# Fitting a minibinder to an SRPBCC domain-containing protein

On the surface of our target, an SRPBCC domain-containing protein, lies a largely hydrophobic patch where loops meet helical segments and the end of a strand. A 68-residue helical minibinder covers it. All structures and binding effects here are computed; none is measured.

Target sequence: MHAVRTHIDIAAPAARVWQVLTDFDAYPQWNPFLVSAEGKAEEGAALKMTLVNNGSTMRFRPTVRAAVPGRELRWLGRLGVPGLLDGEHSFLIEETGPGNVRLTHAETFTGALVAVPFVRRKLDVHDAFAAMNTALKERAEQQ

Starting binder: MTERERREARVDGSPERRLYLNFARLARLLAARKDPEDRRKGRLIDQAADLVAEGSVDEAARIVLAVL

The predicted pose of the binder on its target:
């Protein structure tokens, strides 16, 4: 198991943060990590995503596992067969006061490939998550 | 029996054995597909399984990630 966890405080209502997070068609306009995304934030929906990390581009089609408006978006990406490499990507939005939230942005990686050093280095996404969090904050705070 | 074969015969829980079994399973699933491109990917992943058995785990993983 390998896990990455980041957080950021955003001076915007939970509904606004949710709107920015789930407007997948707009991701190319602001998101430095998930540079394009297609689909709907609905449990069971398949998404189509492109990410860029450490100079590498990767395309994947995760399944939405939770989509609770203004609170939680979670999806599961799976490489090949179950148990090879699975990534559960999550966003949790928690209100910390009127017009203020804390966003927790995390992923848990599991599977046989996680033990491989070359793969472990590719799963080092902390800075990419932090960059996305900052960009999301900037967009959500600018009405 | 080689050192590699002894390692592969280890009990459940070996990371390298689990990786080998996953690659071999994926190779067989792709080899059974009708699409020639899927069968080509299956052959590459089968070669990656051999690389795991020989201790070349990073190279094996690089091949599989590039194929999938």
């Amino acid at each position: 198991m390998h896990a990455v966890r980041t957080h950021i405080d955003i001076a915007a209502p939970a509904a606004r943060v949710w709107q920015v997070l789930t407007d997948f068609d707009a991701y190319p306009q602001w998101n430095p990590f998930l540079v394009s995304a297609e689909g709907k934030a609905e449990e069971g929906a398949a998404l189509k995503m492109t990410l860029v990390n450490n100079g590498s581009t990767m395309r994947f089609r995760p399944t939405v596992r939770a989509a609770v408006p203004g609170r939680e978006l979670r999806w599961l990406g799976r490489l090949g067969v179950p148990g090879l490499l699975d990534g559960e990507h999550s966003f949790l939005i928690e209100e910390t006061g009127p017009g203020n939230v804390r966003l927790t942005h995390a992923e848990t990686f599991t599977g046989a490939l996680v033990a491989v050093p070359f793969v472990r280095r590719k799963l080092d996404v902390h800075d990419a998550f932090a960059a996305m969090n900052t960009a999301l904050k900037e967009r959500a705070e600018q009405q | 029996m080689t050192e590699r074969e002894r390692r592969e015969a280890r009990v459940d829980g070996s990371p390298e054995r689990r990786l080998y079994l996953n690659f071999a399973r994926l190779a067989r699933l792709l080899a059974a597909r009708k699409d020639p491109e899927d069968r080509r990917k299956g052959r590459l992943i089968d070669q990656a399984a051999d690389l795991v058995a020989e201790g070349s785990v990073d190279e094996a993983a690089r091949i599989v990630l590039a194929v999938l």

From binder helix 2, L19 rests on target A112 and L113, N22 on L84, F23 on L84 and L113, and L26 on G80 and V81. Binder helix 4 covers target V116, P117 and F118, while the binder's terminal L68 meets target L79. Each design mutates the current lead, initially this starting binder, and is compared with it.

## 1. Positions 61 and 65

Q: What do A61→L and L65→I do in binder helix 4?

A: They make a poorer predicted binder. A61 grazes target L113, V116 and V119, and L65 rests on target F118. The mutant cannot be placed reliably, so crowding by the larger leucine is only a guess.

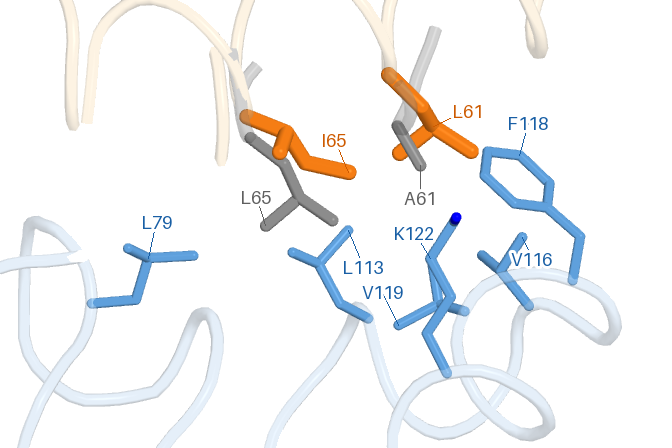
A61→L and L65→I near target L113 and F118, with old side chains gray, new ones orange and target residues blue. Only one of the repeated predictions is pictured each time, with dashes for its possible hydrogen bonds; the text follows the consensus of the predictions, so the two can differ.

## 2. Positions 19 and 26

Q: How does helix 2 take L19→Y with L26→H?

A: The result is a poorer predicted binder. The leucines cover target A112, L113, G80 and V81. More polar rings may suit these nonpolar spots less well, but no dependable complex emerges to show it.

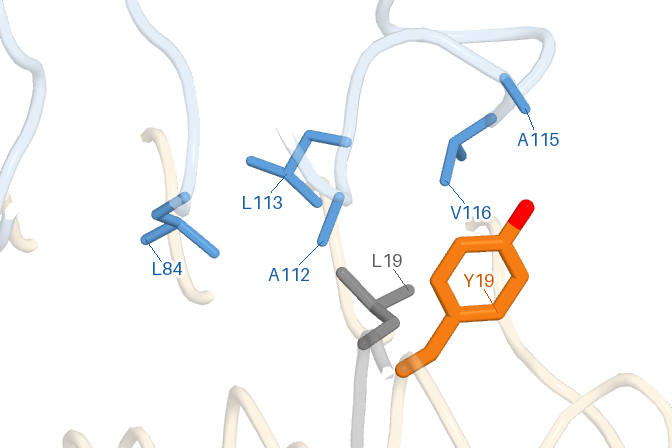
L19→Y beside target A112 and L113.

## 3. Positions 29 and 58

Q: What about L29→P with D58→F?

A: This is a poorer predicted binder, with an uncertain placement. L29 only brushes target V81, but proline could distort helix 2. In helix 4, D58 touches target P117 and hydrogen-bonds to the backbone of target F118, a bond phenylalanine's side chain cannot make.

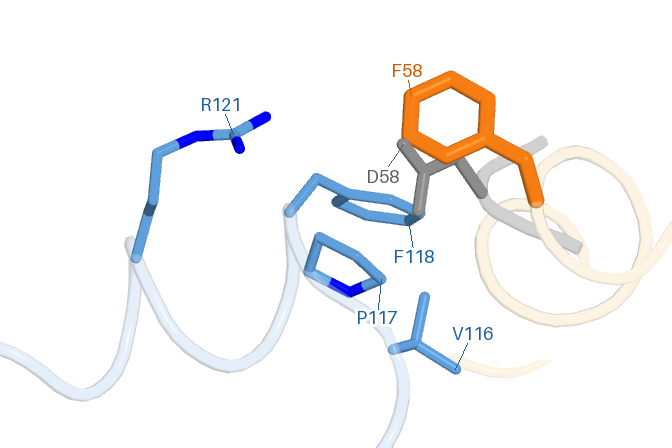
D58→F beside target P117 and F118.

## 4. Positions 18, 19, 23 and 65

Q: What follows from R18→F, L19→K, F23→Y and L65→W?

A: A poorer predicted binder, whose new contacts are unclear. In the lead, R18 skims target A112, L19 and F23 share target L113, and L65 meets target F118. Burying lysine's charge could be costly, though no mutation is isolated.

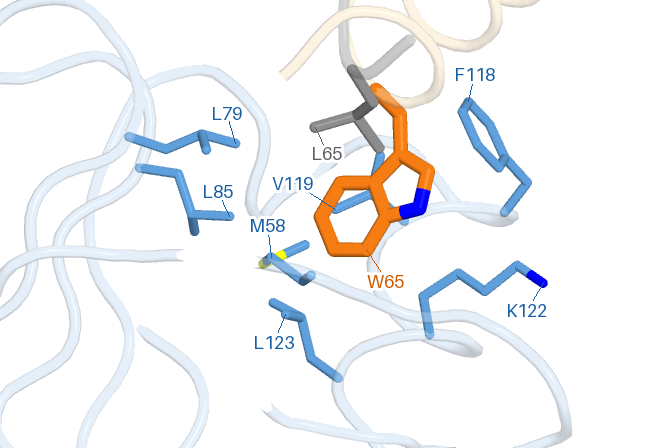
L65→W among target L79, F118 and V119.

## 5. Positions 61 and 67

Q: How do A61→V and V67→I fare in helix 4?

A: They give a better predicted binder, and both carry forward. Where alanine hardly reaches the target, V61 nestles against its L113, V116 and F118. Position 67 makes no lasting contact either way, so valine filling a hydrophobic gap is the likelier explanation. The gain comes despite binder F23 leaving target L113, V57 leaving target V116, and D58 losing its hydrogen bond.

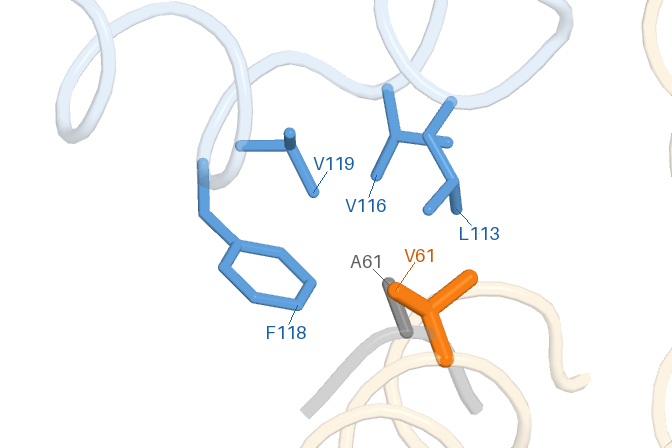
A61→V with target L113, V116 and F118.

## 6. Positions 25, 29, 65 and 68

Q: What happens with R25→E, L29→R, L65→R and L68→Q?

A: The design is a far poorer predicted binder, with no convincing placement. In the lead, R25 and, faintly, L29 touch target V81, while L65 and L68 cover target F118 and L79. Swapping leucines for charged or polar residues probably sacrifices hydrophobic packing.

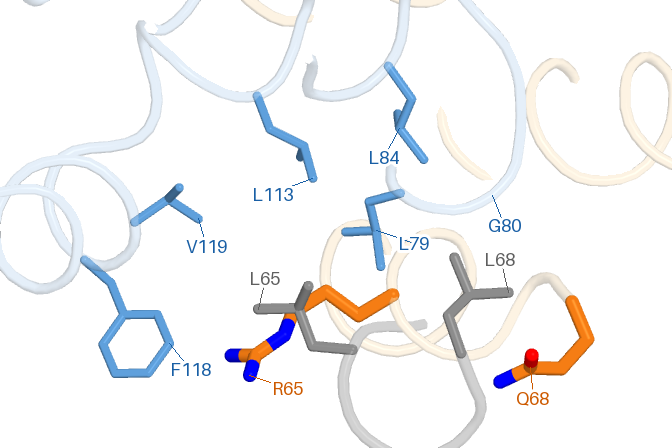
L65→R and L68→Q near target L79 and F118.

## 7. Positions 26 and 58

Q: What is the effect of L26→Y plus D58→E?

A: The pair yields a poorer predicted binder. Y26 keeps target G80 and V81 and adds L84, while E58 stays on target F118. However, binder L19 loses target L113 and R25 loses target V81, suggesting that the ring fits at its neighbors' expense.

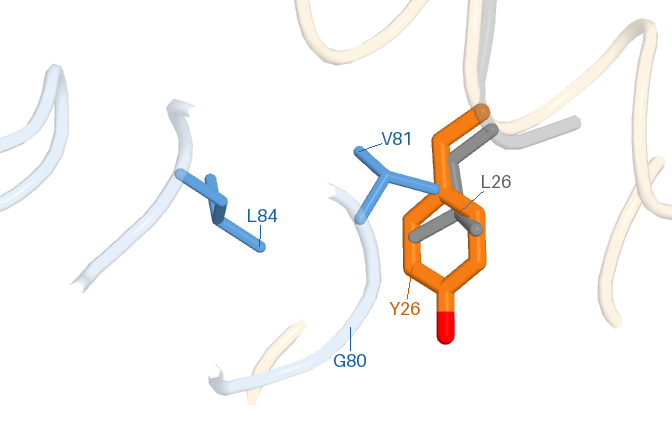
L26→Y with target G80, V81 and L84.

## 8. Positions 22, 25, 26 and 68

Q: How about N22→Y, R25→S, L26→F and L68→F?

A: Together they make a much poorer predicted binder. The original residues lie along target L79, G80, V81 and L84. The added rings may be too bulky for this stretch, but the modelled complex is too uncertain to tell.

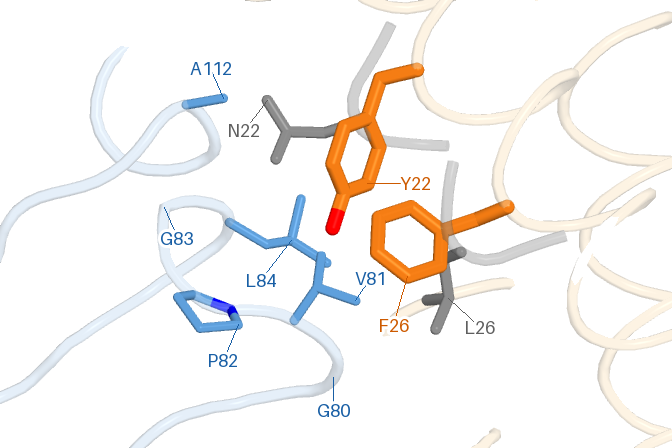
N22→Y and L26→F, overlaid on the lead's pose, near target G80, V81 and L84.

## 9. Positions 19 and 26

Q: What comes of L19→I with L26→Q?

A: A poorer predicted binder results. I19 retains target A112 but loses L113, and Q26 retains target V81 but loses G80. Thinner packing along helix 2 plausibly accounts for the decline.

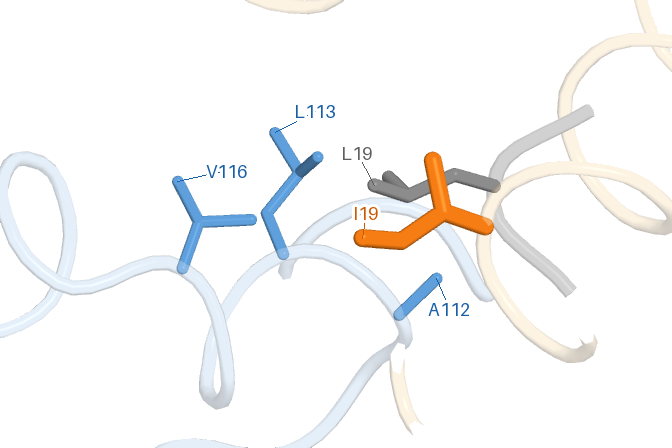
L19→I near target A112, L113 and V116.

## 10. Positions 18 and 65

Q: How do R18→M and L65→W compare with the current lead?

A: They produce a poorer predicted binder. M18, like arginine, only skims target A112. W65 spreads beyond target F118 to M58, L79, L85, V119 and K122, but binder D58 and V61 lose F118, and binder R62 approaches the like-charged target R121. Tryptophan seems to unseat the rest of helix 4.

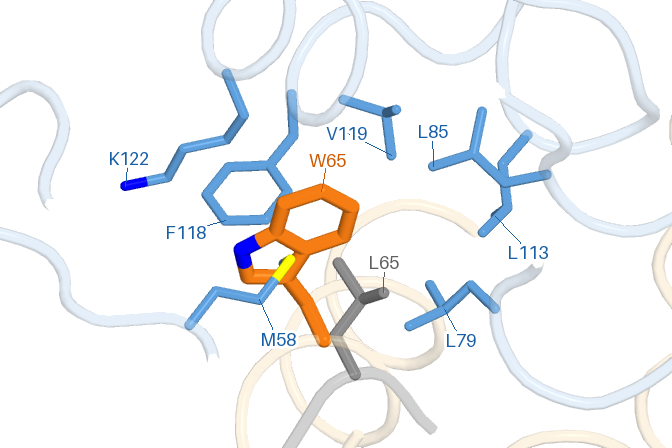
L65→W with target M58, L79, F118 and K122.

## 11. Positions 19 and 29

Q: What if L19→I comes with L29→I?

A: This is a better predicted binder and becomes the current lead. I19 now keeps both target A112 and L113, and I29 brushes target V81 as leucine does. Binder F23 regains target L113, while V61 loses target V116. Since L19→I also appears in design 9, its partner mutation seems to matter.

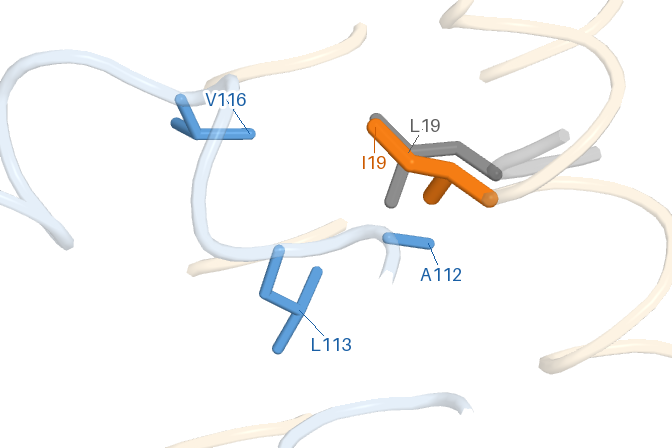
L19→I beside target A112 and L113.

## 12. Positions 22, 26, 30 and 39

Q: What do N22→T, L26→Q, L30→F and R39→L bring?

A: A better predicted binder, so all four stay. T22 preserves contact with target L84. Q26 keeps target G80 and V81 and adds a hydrogen bond to V81's backbone, absent in design 9. That bond may help, though positions 30 and 39 (helices 2 and 3), without steady target contact before or after, could act through the fold.

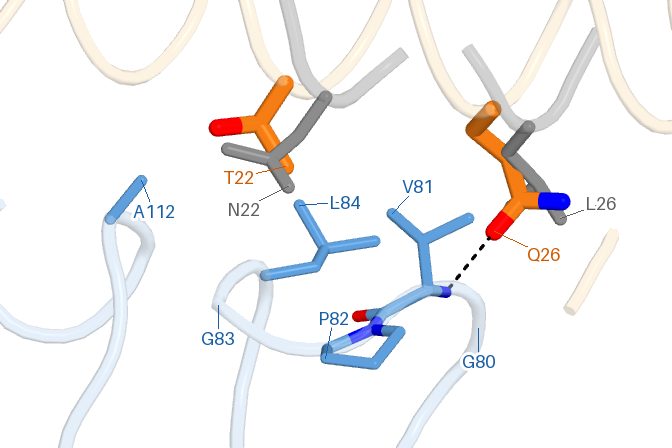
N22→T and L26→Q along target G80, V81 and L84.

## 13. Positions 29 and 65

Q: How does the lead respond to I29→L and L65→Y?

A: It becomes a far poorer predicted binder. Position 29 still just grazes target V81. Y65 adds target L79 and K122 to F118, and binder V61 recovers target V116. As with tryptophan, though, D58 and V61 come off F118 and R62 nears target R121, apparently a bad trade.

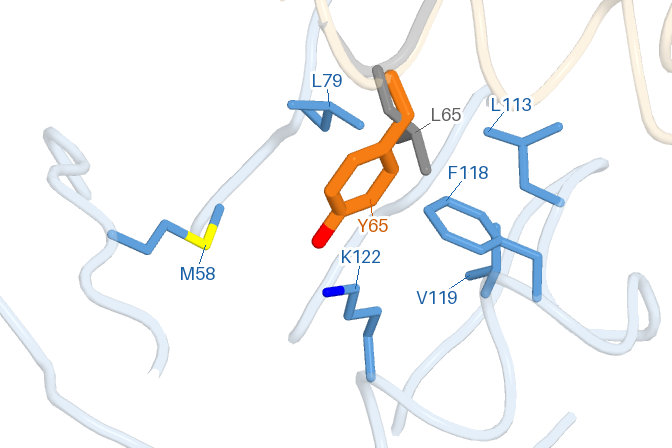
L65→Y among target L79, F118 and K122.

## 14. Positions 24 and 29

Q: What do A24→I and I29→H do in helix 2?

A: They give a better predicted binder, which takes over as the current lead. H29 settles against target V81, which isoleucine scarcely reaches, while position 24 remains without steady contact. The ring probably extends coverage of the loop, although I24 may contribute indirectly.

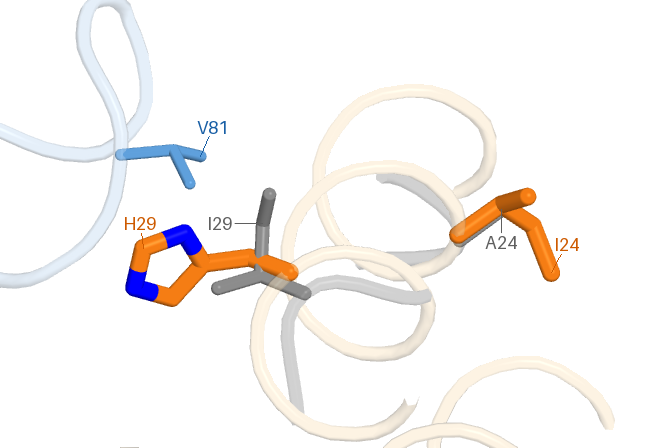
I29→H and A24→I with target V81.

## 15. Positions 18, 22, 65 and 68

Q: What about R18→Y, T22→S, L65→F and L68→V?

A: This is a much poorer predicted binder. Y18 trades target G111 for G83 and a hydrogen bond to P82's backbone, S22 keeps target L84, and F65 adds target L79 and V119. But V68 loses target G80, R25 its bond to P82, H29 its contact with V81, and V61 its contact with L113. These losses, with R62 again near target R121, presumably outweigh the gains.

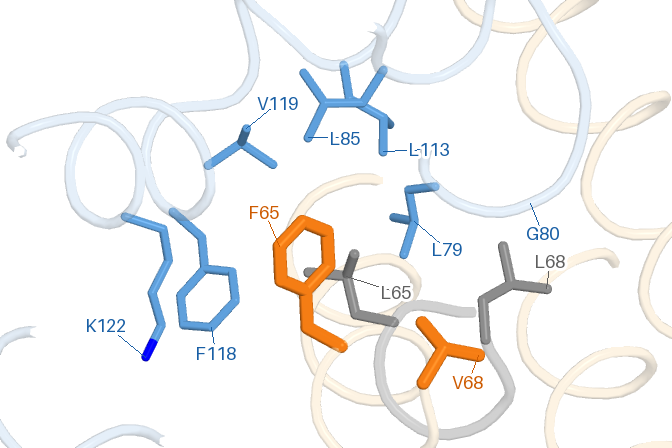
L65→F and L68→V near target L79, G80 and F118.

## 16. Positions 13 and 58

Q: How do G13→N and D58→E fare?

A: Predicted binding is about the same, so the lead stands. Loop position 13 has no lasting target contact either way, and E58 preserves aspartate's charge and its contact with target F118.

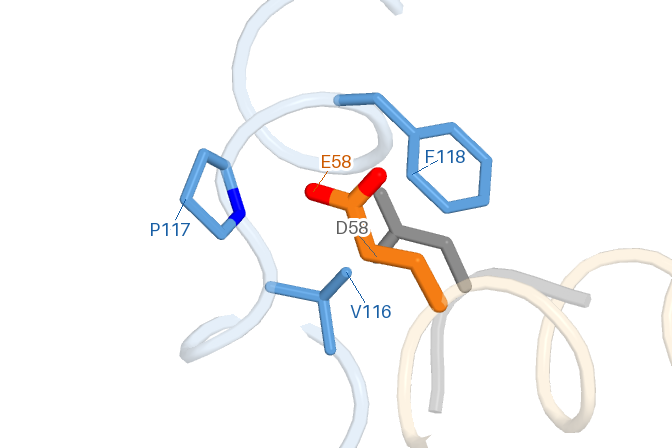
D58→E beside target V116, P117 and F118.

## 17. Positions 18, 58, 65 and 68

Q: What follows from R18→E, D58→A, L65→F and L68→N?

A: A far poorer predicted binder, lacking a trustworthy bound arrangement. In the lead, R18 lies on target G111 and A112, D58 and L65 on F118, and L68 on L79 and G80. Disturbing all these spots together leaves the cause unresolved.

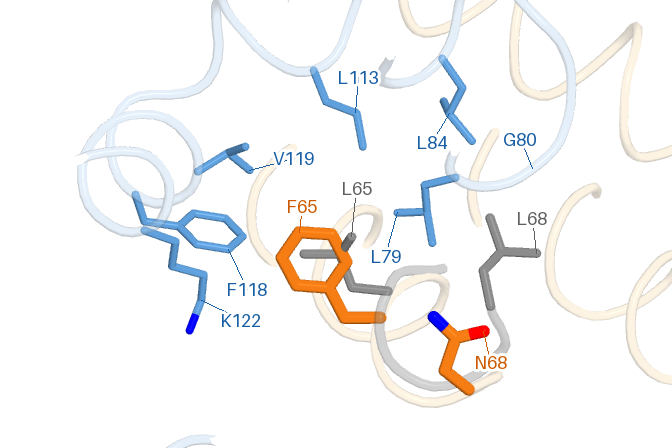
L65→F and L68→N, overlaid on the lead's pose, near target L79 and F118.

## 18. Positions 25 and 57

Q: What is the effect of R25→K with V57→I?

A: The design is a comparable predicted binder, and neither mutation is kept. Like arginine, K25 leans on target V81 and hydrogen-bonds to the backbone of target P82. I57, like valine, only skims target V116.

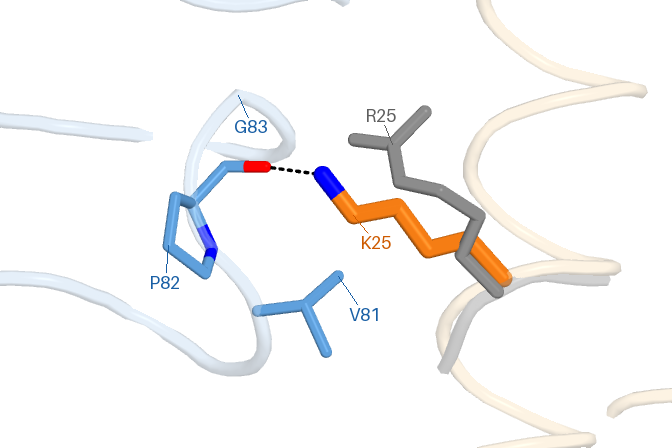
R25→K with target V81, P82 and G83.

## What this target wants

Design 14 is the best overall: a far better predicted binder than the start, with a confidently modelled interface. It carries L19→I, N22→T, A24→I, L26→Q, L29→H, L30→F, R39→L, A61→V and V67→I.

Final binder: MTERERREARVDGSPERRIYLTFIRQARHFAARKDPEDLRKGRLIDQAADLVAEGSVDEAVRIVLAIL

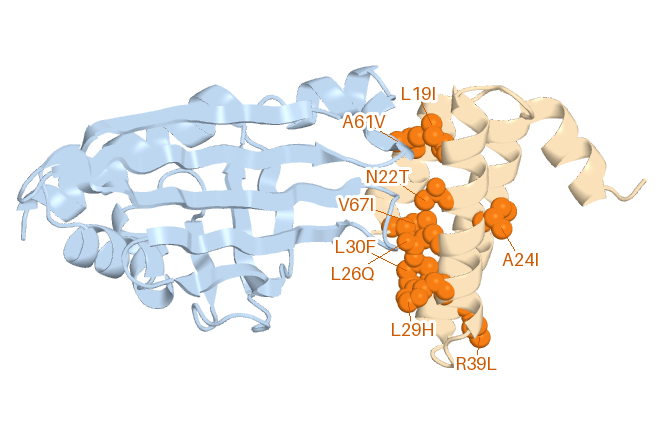
The final complex, with the target pale blue, the binder pale orange and side chains that differ from the start as orange spheres.

The predictions favor a hydrophobic center of well-fitted side chains: binder I19 on target A112, F23 on L84 and L113, V61 on L113 and F118, L65 on F118, and L68 on L79 and G80. Every design replacing L65 or L68 is a poorer predicted binder, though each also carries other mutations.

Around that center, they favor polar side chains that can also pack. Binder Q26 and R25 hydrogen-bond to the target backbone at V81 and P82, H29 covers V81, and T22 meets L84. Glutamine at 26 appears to depend on its neighbors. Binder R18 lies over target G111 and A112, while D58 and R62 flank target F118. Lysine at 25 and glutamate at 58 are tolerated.

The predictions disfavor designs that put charge at 19 or 65, proline in helix 2, or an aromatic ring at 65. Wherever such a ring can be modelled reliably, it reaches more of the target but costs neighboring contacts and brings binder R62 close to target R121.